A binder for this site on MucR, a putative transcriptional regulator from Alphaproteobacteria, faces a mixed chemical problem. Nonpolar helix faces lie beside exposed backbone groups and several basic side chains, so one small protein has to cover greasy surface while accommodating polar atoms that would otherwise be in water.

The target sequence was: MSEPAGKGFVEMAAGIVSAYVSNNTVPPSEIPGLIAQVHAALLRVATGAEQPVEATRPAVPVKKSMTSEYLVCLEDGKRFKSLKRHLRSRYNMSPEQYREKWGLPADYPMVAPNYAVARSQLAKKMGLGQQRRRGKR

The starting design, a 91-residue helical minibinder, was: SKEEALMEVIEEAENIAMNKNIKESKVYIALLKAILEMAEEYLKRLKAKGKKSLKDKIEHIEFVIASLQIQIVVFKENLEKLKKEAAAANQ

Computed backbone of the complex, before any changes:
């Protein structure tokens, strides 16, 4: 009772993703989304959940949809450091369509202001910038 | 570039992680680890065959593994933040 068939569920999702990437070339940027999509699809089947109806009112006030650390998607109220991929994958919506739908200015950000700095720091921690710079000392 | 691709993986993993609670994060990390184990085993079998015709597939699976390793780091860091917040609230 305390959990559904969660272990079998995880193993099923992992098997599907593994089979897919073993037989198809998947671009780097698509791998996290693929995993999330397979996981979400299995959850929908297991719980009988339906896709939400398209929102006609913003999930939060537009003024409160932007912070220095994250953006809040007006479609669903979820927090993101970057909206573009979420809008495309969940709603098949471009940034321009999103801005038009909600009456947002053309310069409404798709990336939280402090995210670019945080992303650079995390990339360095993961060794993405291990290339030593020449000419110092 | 590979650095740009890996930064996109970090970005998407962070977006996914920030919308999950502690329980959901633990389940998702288990999923990522299960995929990683399967990918590592598959890579081992590909390399054992020693065929040049498998070079592109080997490189692809190595990239999949790198993406998974990055995602696991991102999710573990977010989970530790969530646990610290929960411990503080329990005071």
């Amino acid at each position: 009772m305390s959990e559904p068939a969660g272990k079998g569920f995880v193993e099923m999702a992992a098997g599907i993703v593994s089979a897919y990437v073993s037989n198809n070339t998947v671009p780097p940027s698509e791998i996290p989304g693929l995993i999330a999509q397979v996981h979400a699809a299995l959850l929908r089947v297991a719980t009988g959940a339906e896709q939400p109806v398209e929102a006609t009112r913003p999930a939060v006030p537009v003024k409160k949809s932007m912070t220095s650390e994250y953006l809040v998607c007006l479609e669903d109220g979820k927090r993101f450091k970057s909206l573009k991929r979420h809008l495309r994958s969940r709603y098949n919506m471009s940034p321009e369509q999103y801005r038009e739908k909600w009456g947002l200015p053309a310069d409404y950000p798709m990336v939280a202001p402090n995210y670019a700095v945080a992303r650079s720091q995390l990339a360095k921690k993961m060794g993405l910038g291990q290339q030593r710079r020449r000419g110092k000392r | 570039s590979k650095e740009e691709a890996l930064m996109e993986v970090i970005e998407e993993a962070e977006n996914i992680a920030m919308n999950k609670n502690i329980k959901e994060s633990k389940v998702y990390i288990a999923l990522l680890k299960a995929i990683l184990e399967m990918a590592e085993e598959y890579l081992k079998r590909l390399k054992a065959k020693g065929k040049k015709s498998l070079k592109d597939k080997i490189e692809h699976i190595e990239f999949v593994i790198a993406s998974l390793q990055i995602q696991i780091v991102v999710f573990k860091e977010n989970l530790e933040k969530l646990k610290k917040e929960a411990a503080a609230a329990n005071q």

All structures and binding effects here were computed, not measured, and would need to be checked by experiment. Each round edited the current lead, which at first was the starting design. Edits always refer to the binder.

Round 1 combined I16T+L31E. I16 in helix 1 had rested on target P32 and A36, and L31 in helix 2 had sat among target V10, A13, A14, I35 and H39. The pair came out far behind in the prediction. No reliable binding geometry emerged. Putting a carboxylate into a mostly nonpolar patch was probably costly, although that could not be separated from the smaller, more polar threonine.

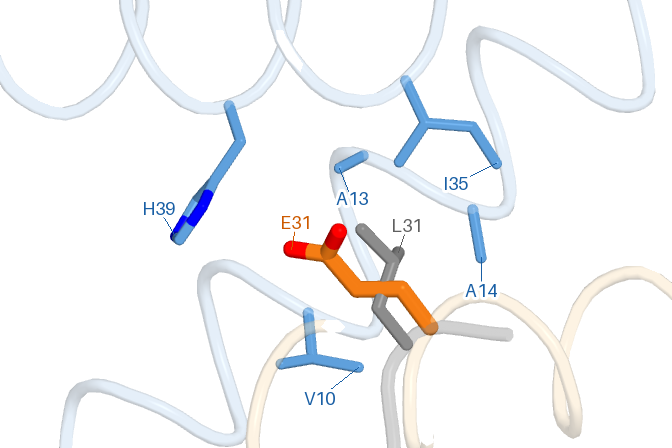
L31E beside target V10, A13, A14, I35 and H39, with the old side chain gray, the new one orange and target residues blue. These views use one predicted model apiece and draw its polar contacts as dashes; the description keeps to bonds found in a majority of the models.

Round 2 tried N15I+M18L+H60Q+Q71Y. N15 had hydrogen bonded to the target backbone at K81 and S82, and H60 had done so at V21 and N24. M18 had covered target Y70 and R79 through K81, while Q71 had touched target P32. This variant ranked much lower and could not be placed with confidence. Isoleucine cannot make asparagine's side-chain hydrogen bonds, which was one of several possible causes.

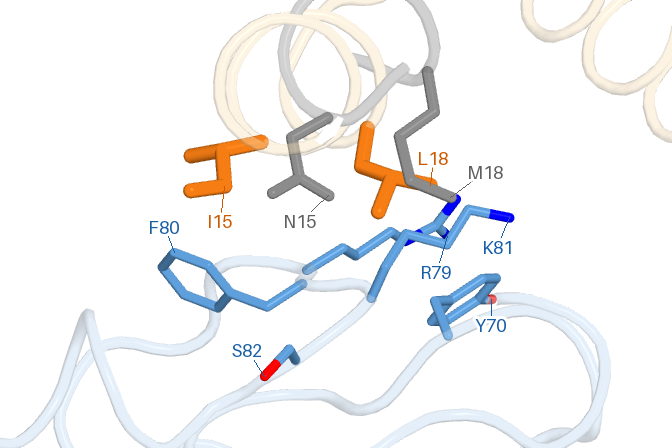
M18L and N15I near target Y70, R79, F80, K81 and S82.

In round 3 the edits were E11D+N19D+K57E+H60Y. Binder E11 had formed a salt bridge with target R119, N19 had bonded to the backbone of target R79, K57 had grazed target S22, and H60 had held its backbone partners. Predicted affinity was lower. The modelled complex was too uncertain to show whether the shortened acid, the added negative charge or the larger ring mattered.

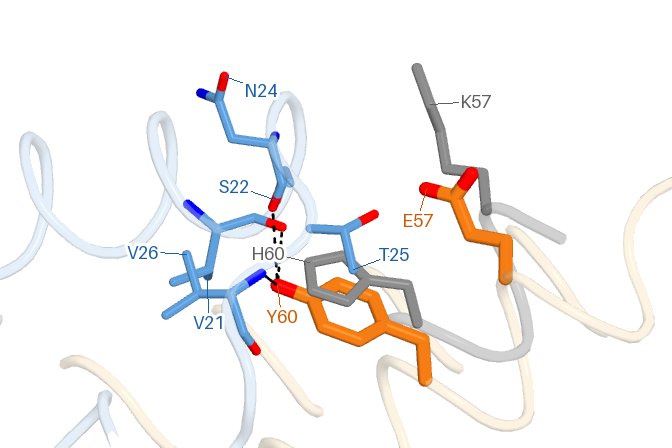
H60Y and K57E with target V21, S22, N24, T25 and V26.

Round 4 paired I16M+I70Y, replacing one isoleucine that lay on target P32 and A36 and another, in helix 3, that lay on target M126. The calculation disfavored it. M16 kept only P32, whereas the new tyrosine reached target L128 as well as M126. Elsewhere, binder M7 gained target L128 and binder M18 lost target Y70. The extra packing may not have repaid a looser fit near the end of helix 1.

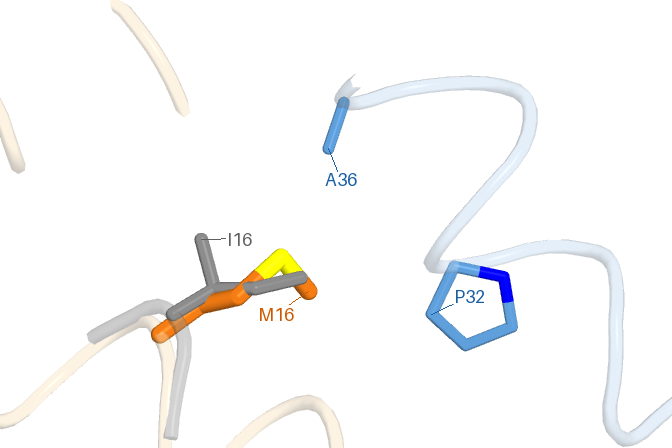
I16M against target P32 and A36.

Round 5 introduced E11A+Y28K+I61N+Q71M. Y28 had leaned on target H39 and hydrogen bonded to the backbone of target A36. Binder E11 had paired with target R119, I61 had skimmed target V21 and S22, and Q71 had met target P32. The set ranked far lower, with no dependable pose. Removing a salt-bridging acid and an aromatic contact together was a plausible explanation.

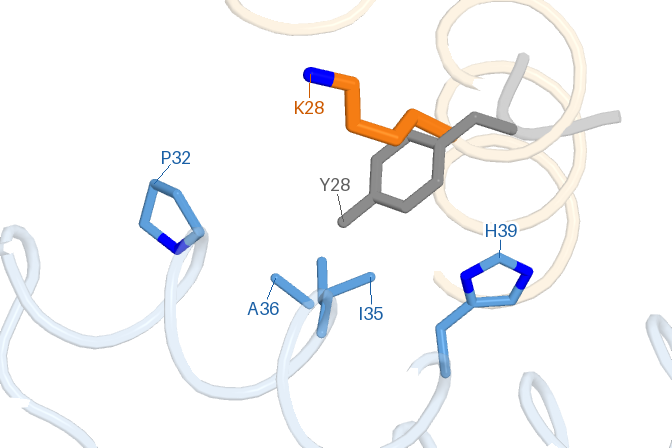
Y28K, laid onto the earlier design's pose, near target P32, I35, A36 and H39.

Round 6 made I10Y+N19A. I10 had nestled against target L122, A123 and M126, and N19 had contacted target K78 and the R79 backbone. The change was predicted to be very harmful, and the binder's position was left unresolved. Tyrosine may have been too bulky, or the asparagine's hydrogen bond may have been missed.

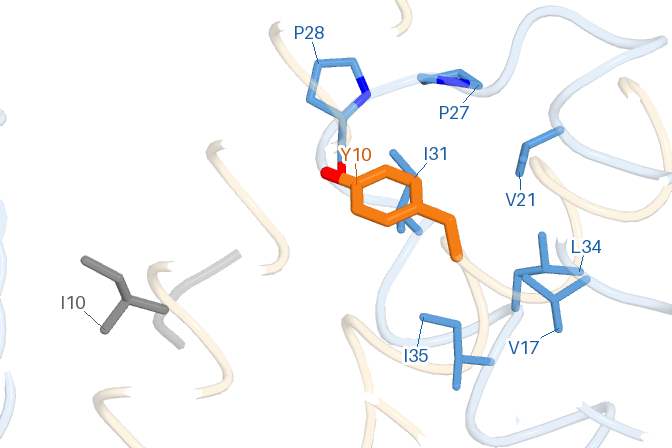
I10Y, superimposed on the earlier design's pose, with target V17, V21, P27, P28, I31, L34 and I35.

Round 7 tested A34R alone, at a helix 2 alanine that scarcely reached target V10 and A14. It came out ahead in the prediction and became the current lead. The arginine packed against both residues and formed a salt bridge with target E11. Its two-part chemistry likely suited the spot, with the aliphatic stem covering nonpolar surface and the charged tip meeting the neighboring acid.

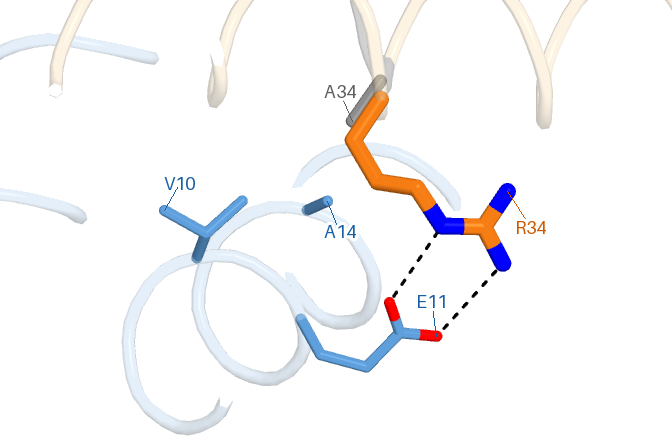
A34R alongside target V10, E11 and A14.

Round 8 was H60M. Besides bonding to the backbone of target V21 and N24, this helix 3 histidine had lain against target T25 and V26. Predicted affinity was much lower. Methionine only brushed V21 and N24, and a new contact between binder L6 and target L128 did not compensate. A thioether cannot donate hydrogen bonds, so the target backbone was probably left without a partner.

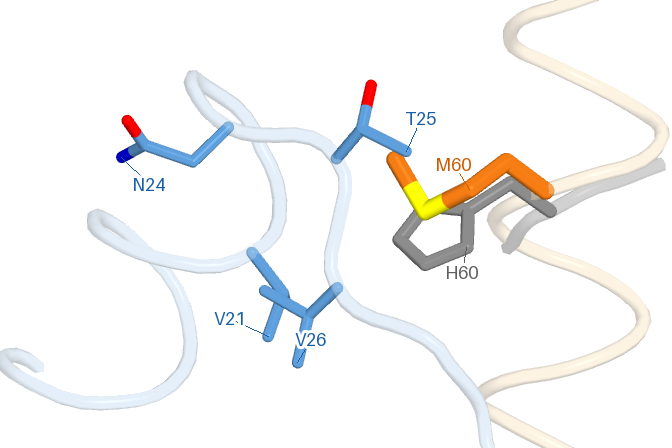
H60M next to target V21, N24, T25 and V26.

Round 9 examined I10H, where the isoleucine in the current lead touched target L122. The edit was predicted to be harmless, ranking about level, and was not kept. Histidine held the same contact, and binder E11 added packing against target R119. The position apparently did not require a purely nonpolar side chain.

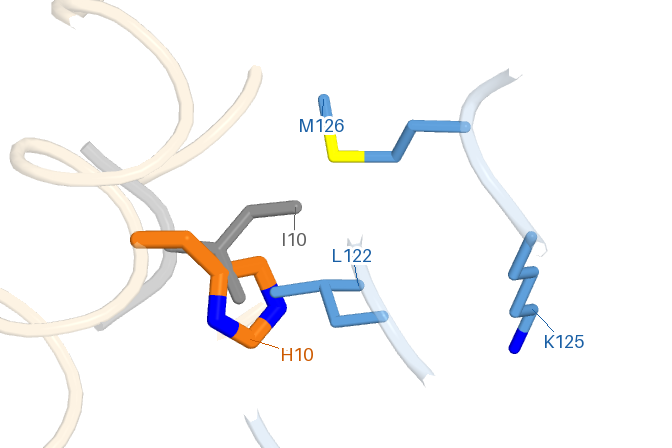
I10H with target L122, K125 and M126.

Round 10 used H60L, again replacing the histidine that bonded to target V21 and N24. The calculation strongly disfavored it. Leucine retained only packing against target T25, while binder L6 again reached target L128. Two hydrophobic replacements had now behaved alike, which suggested that the imidazole's hydrogen bonds mattered more than filling the space.

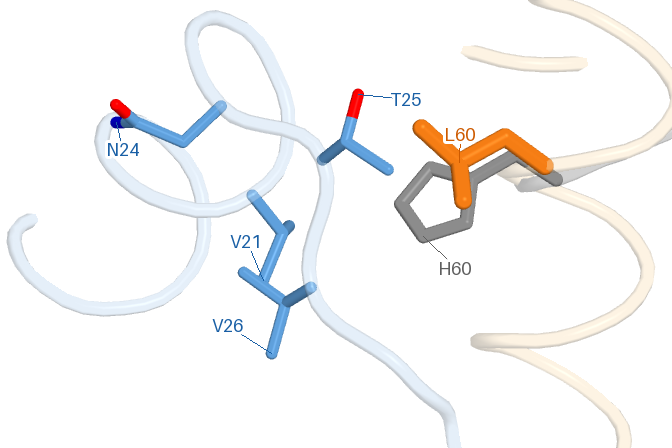
H60L beside target V21, N24, T25 and V26.

In round 11, Y28E replaced the tyrosine spanning target H39 and the A36 backbone. It fell far behind in the prediction. Glutamate hydrogen bonded to H39 but lost the ring packing and the backbone bond. Binder V9 and S67 gained contacts with target S29 and P28, respectively. A flexible acid that is costly to desolvate seemed a poor substitute for a broad ring with a far-reaching hydroxyl.

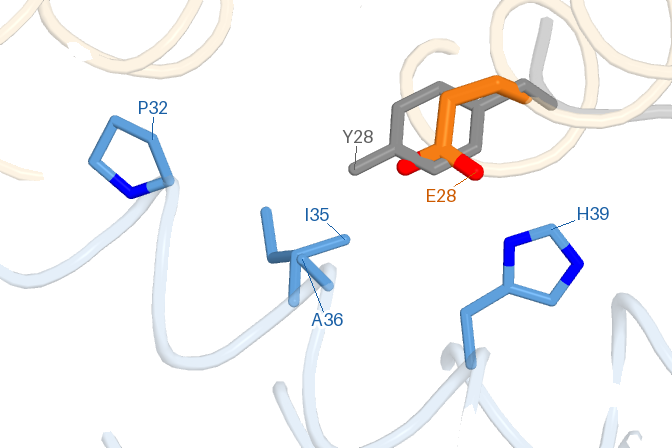
Y28E near target P32, I35, A36 and H39.

Round 12 brought together E12Q+K20F+A39M+F63M. E12 had touched target P32 and formed a salt bridge with target R85, F63 had rested on target P28, and neither K20 nor A39 had made a consistent contact. The variant ranked higher, and all four edits joined A34R in the current lead. Q12 kept P32 without the salt bridge, and M63 kept P28. From the binder's loop, F20 reached target H39, while M39 covered target S18 and V21. Binder Y28 also gained target I35, although L31 and M38 lost target V10 and G15, respectively. The added nonpolar coverage may have helped, but this round could not divide the credit.

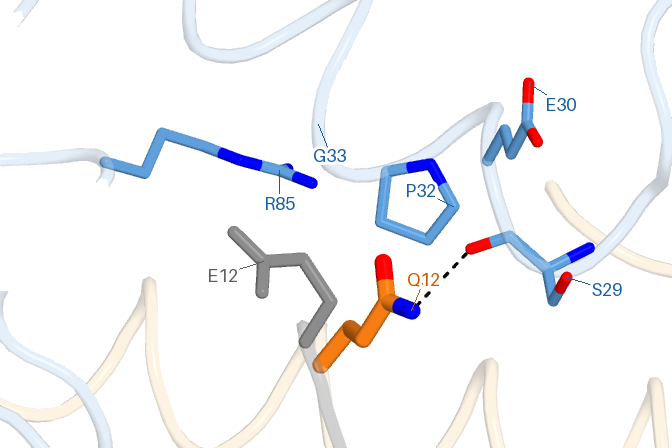
E12Q among target S29, E30, P32, G33 and R85.

Round 13 applied the reversal Q12E to the glutamine lying on target P32. Predicted affinity was lower, even though the salt bridge to target R85 returned and binder M7 picked up target L128. This isolated a preference for glutamine that the contacts did not explain. One possibility was that partly burying a charge beside proline cost more than the ion pair returned.

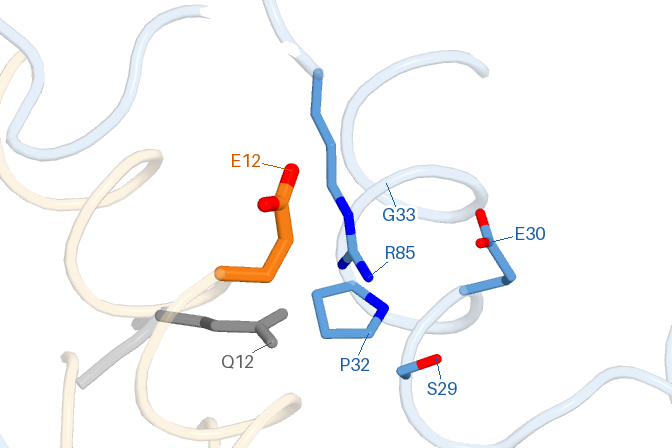
Q12E among target S29, E30, P32, G33 and R85.

Round 14 combined A13F+L31V. Binder A13 had been just within reach of target P32, and L31 had contacted target A13, A14, I35 and H39. The pair ranked lower. F13 settled on P32, but the valine touched only target V10 and A13. Further away, binder E11 gained a bond to target S82, while H60 lost its hold on target N24 and V26. Valine may have underfilled its patch, or the new ring may have nudged the helices.

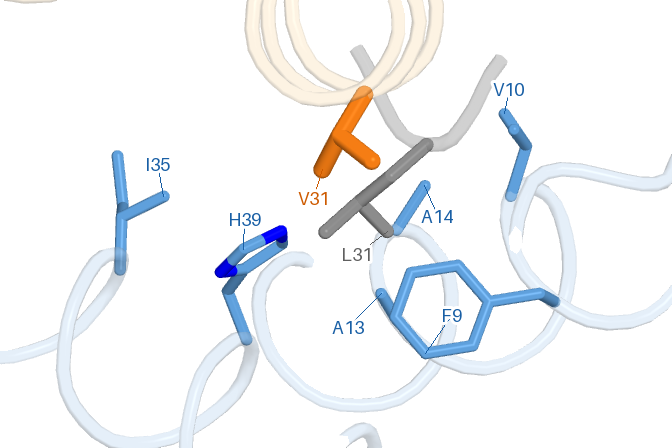
L31V with target F9, V10, A13, A14, I35 and H39.

Round 15 tried N15Q+F20Q+R34H+M38Q. N15 had bonded to the backbone of target K81, F20 had covered target H39, R34 had engaged target V10, E11 and A14, and M38 had lain on target A14 and S18. The combination was predicted to be harmful. Q15 bonded to the backbone of target R79 instead, Q20 left H39, and H34 kept only V10. Q38 gained a hydrogen bond to S18 but gave up A14. Lost packing and the missing salt bridge probably outweighed the new contacts.

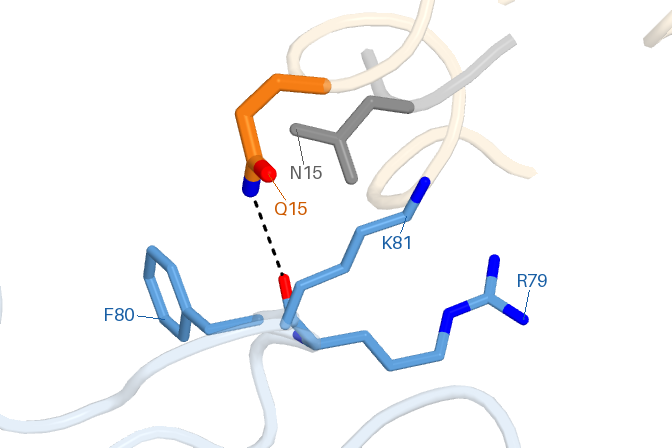
N15Q beside target R79, F80 and K81.

Round 16 made N15D+V64Y, changing the asparagine bonded to target K81 and a valine seated on target V21 and I31. It came out behind in the prediction. Both new residues were well connected: D15 bonded to the backbone of target K81 and S82, and Y64 added packing and a backbone bond at target V26. However, binder H60 lost its bond to target V21, and binder A5 and V9 came off target P28. The tyrosine may have made room at its neighbors' expense, though the aspartate could also have contributed.

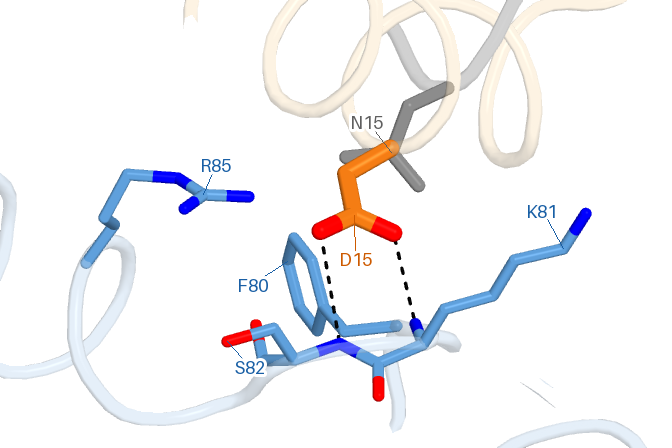
N15D near target F80, K81, S82 and R85.

Round 17 paired E4Y+I10H at two helix 1 positions that had no persistent target contact in the current lead. The calculation favored the pair, and both edits were carried forward. Y4 hydrogen bonded to target R119, and H10 packed against target L122. Binder E3 and M7 gained target L128 and binder E11 packed against R119, while L31 lost target I35. Helix 1 appeared better seated. The level result for I10H in round 9 pointed toward Y4, but that test used a different background.

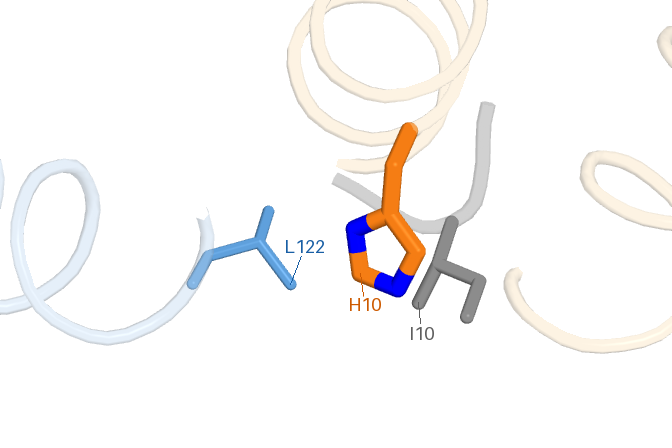
I10H against target L122.

Round 18 introduced E3Q+V9A+V64A+S67R. E3 had touched target L128, V9 had covered target P28 and P32, V64 had sat on target V21 and I31, and S67 had also met I31. The variant ranked far lower. Both alanines lost most or all of their packing, Q3 only skimmed target Q130, and R67 lay against target P28 and S29. The binder shifted, losing contacts that included the bond from Y4 to target R119. Trimming two valines while adding a long arginine likely unseated it.

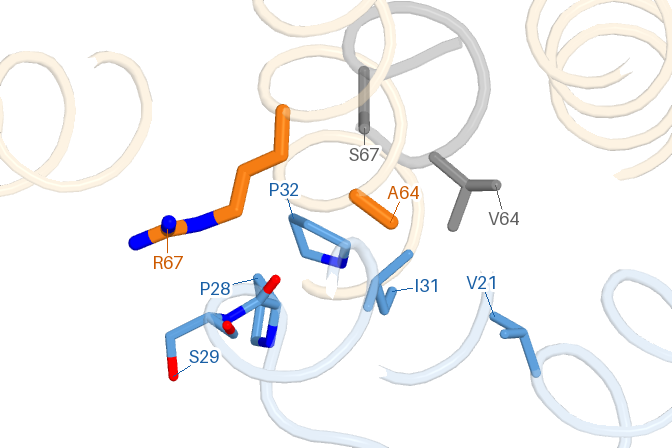
S67R and V64A with target V21, P28, S29, I31 and P32.

The best design overall was the one from round 17, carrying E4Y+I10H+E12Q+K20F+A34R+A39M+F63M. It ranked far higher than the start, and its interface was predicted with confidence.

Its sequence was: SKEYALMEVHEQAENIAMNFNIKESKVYIALLKRILEMMEEYLKRLKAKGKKSLKDKIEHIEMVIASLQIQIVVFKENLEKLKKEAAAANQ

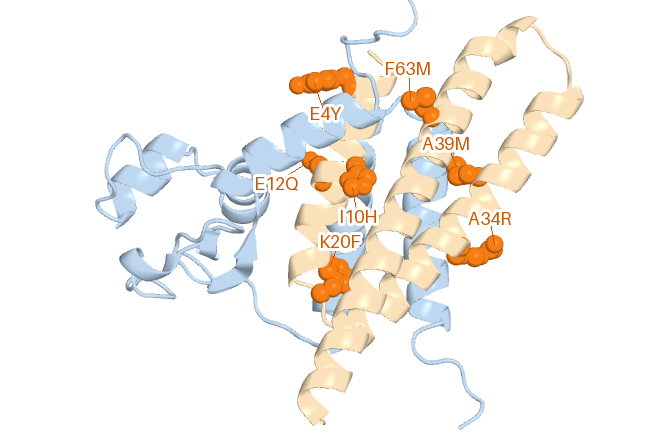
The whole final complex, with the target pale blue, the binder pale orange and side chains that differ from the start as orange spheres.

For this target, the clearest preferences came from single edits. The predictions favored histidine at binder position 60 for the backbone of target V21 and N24, tyrosine at 28 for target A36 and H39, arginine at 34 for target V10, E11 and A14, and neutral glutamine at 12 beside target P32. With less certainty, since the edits came in groups, they favored nonpolar side chains at binder V9, I16, F20, L31, M38, M39 and V64, asparagines at 15 and 19 along the target backbone from R79 to S82, and binder Y4 and E11 around target R119. Position 10 accepted either isoleucine or histidine.

The predictions argued against methionine or leucine at 60 and glutamate at 28 or 12, even where the acid made a hydrogen bond or salt bridge. More tentatively, they also disfavored charging or shortening binder L31 and making binder V64 much larger or smaller.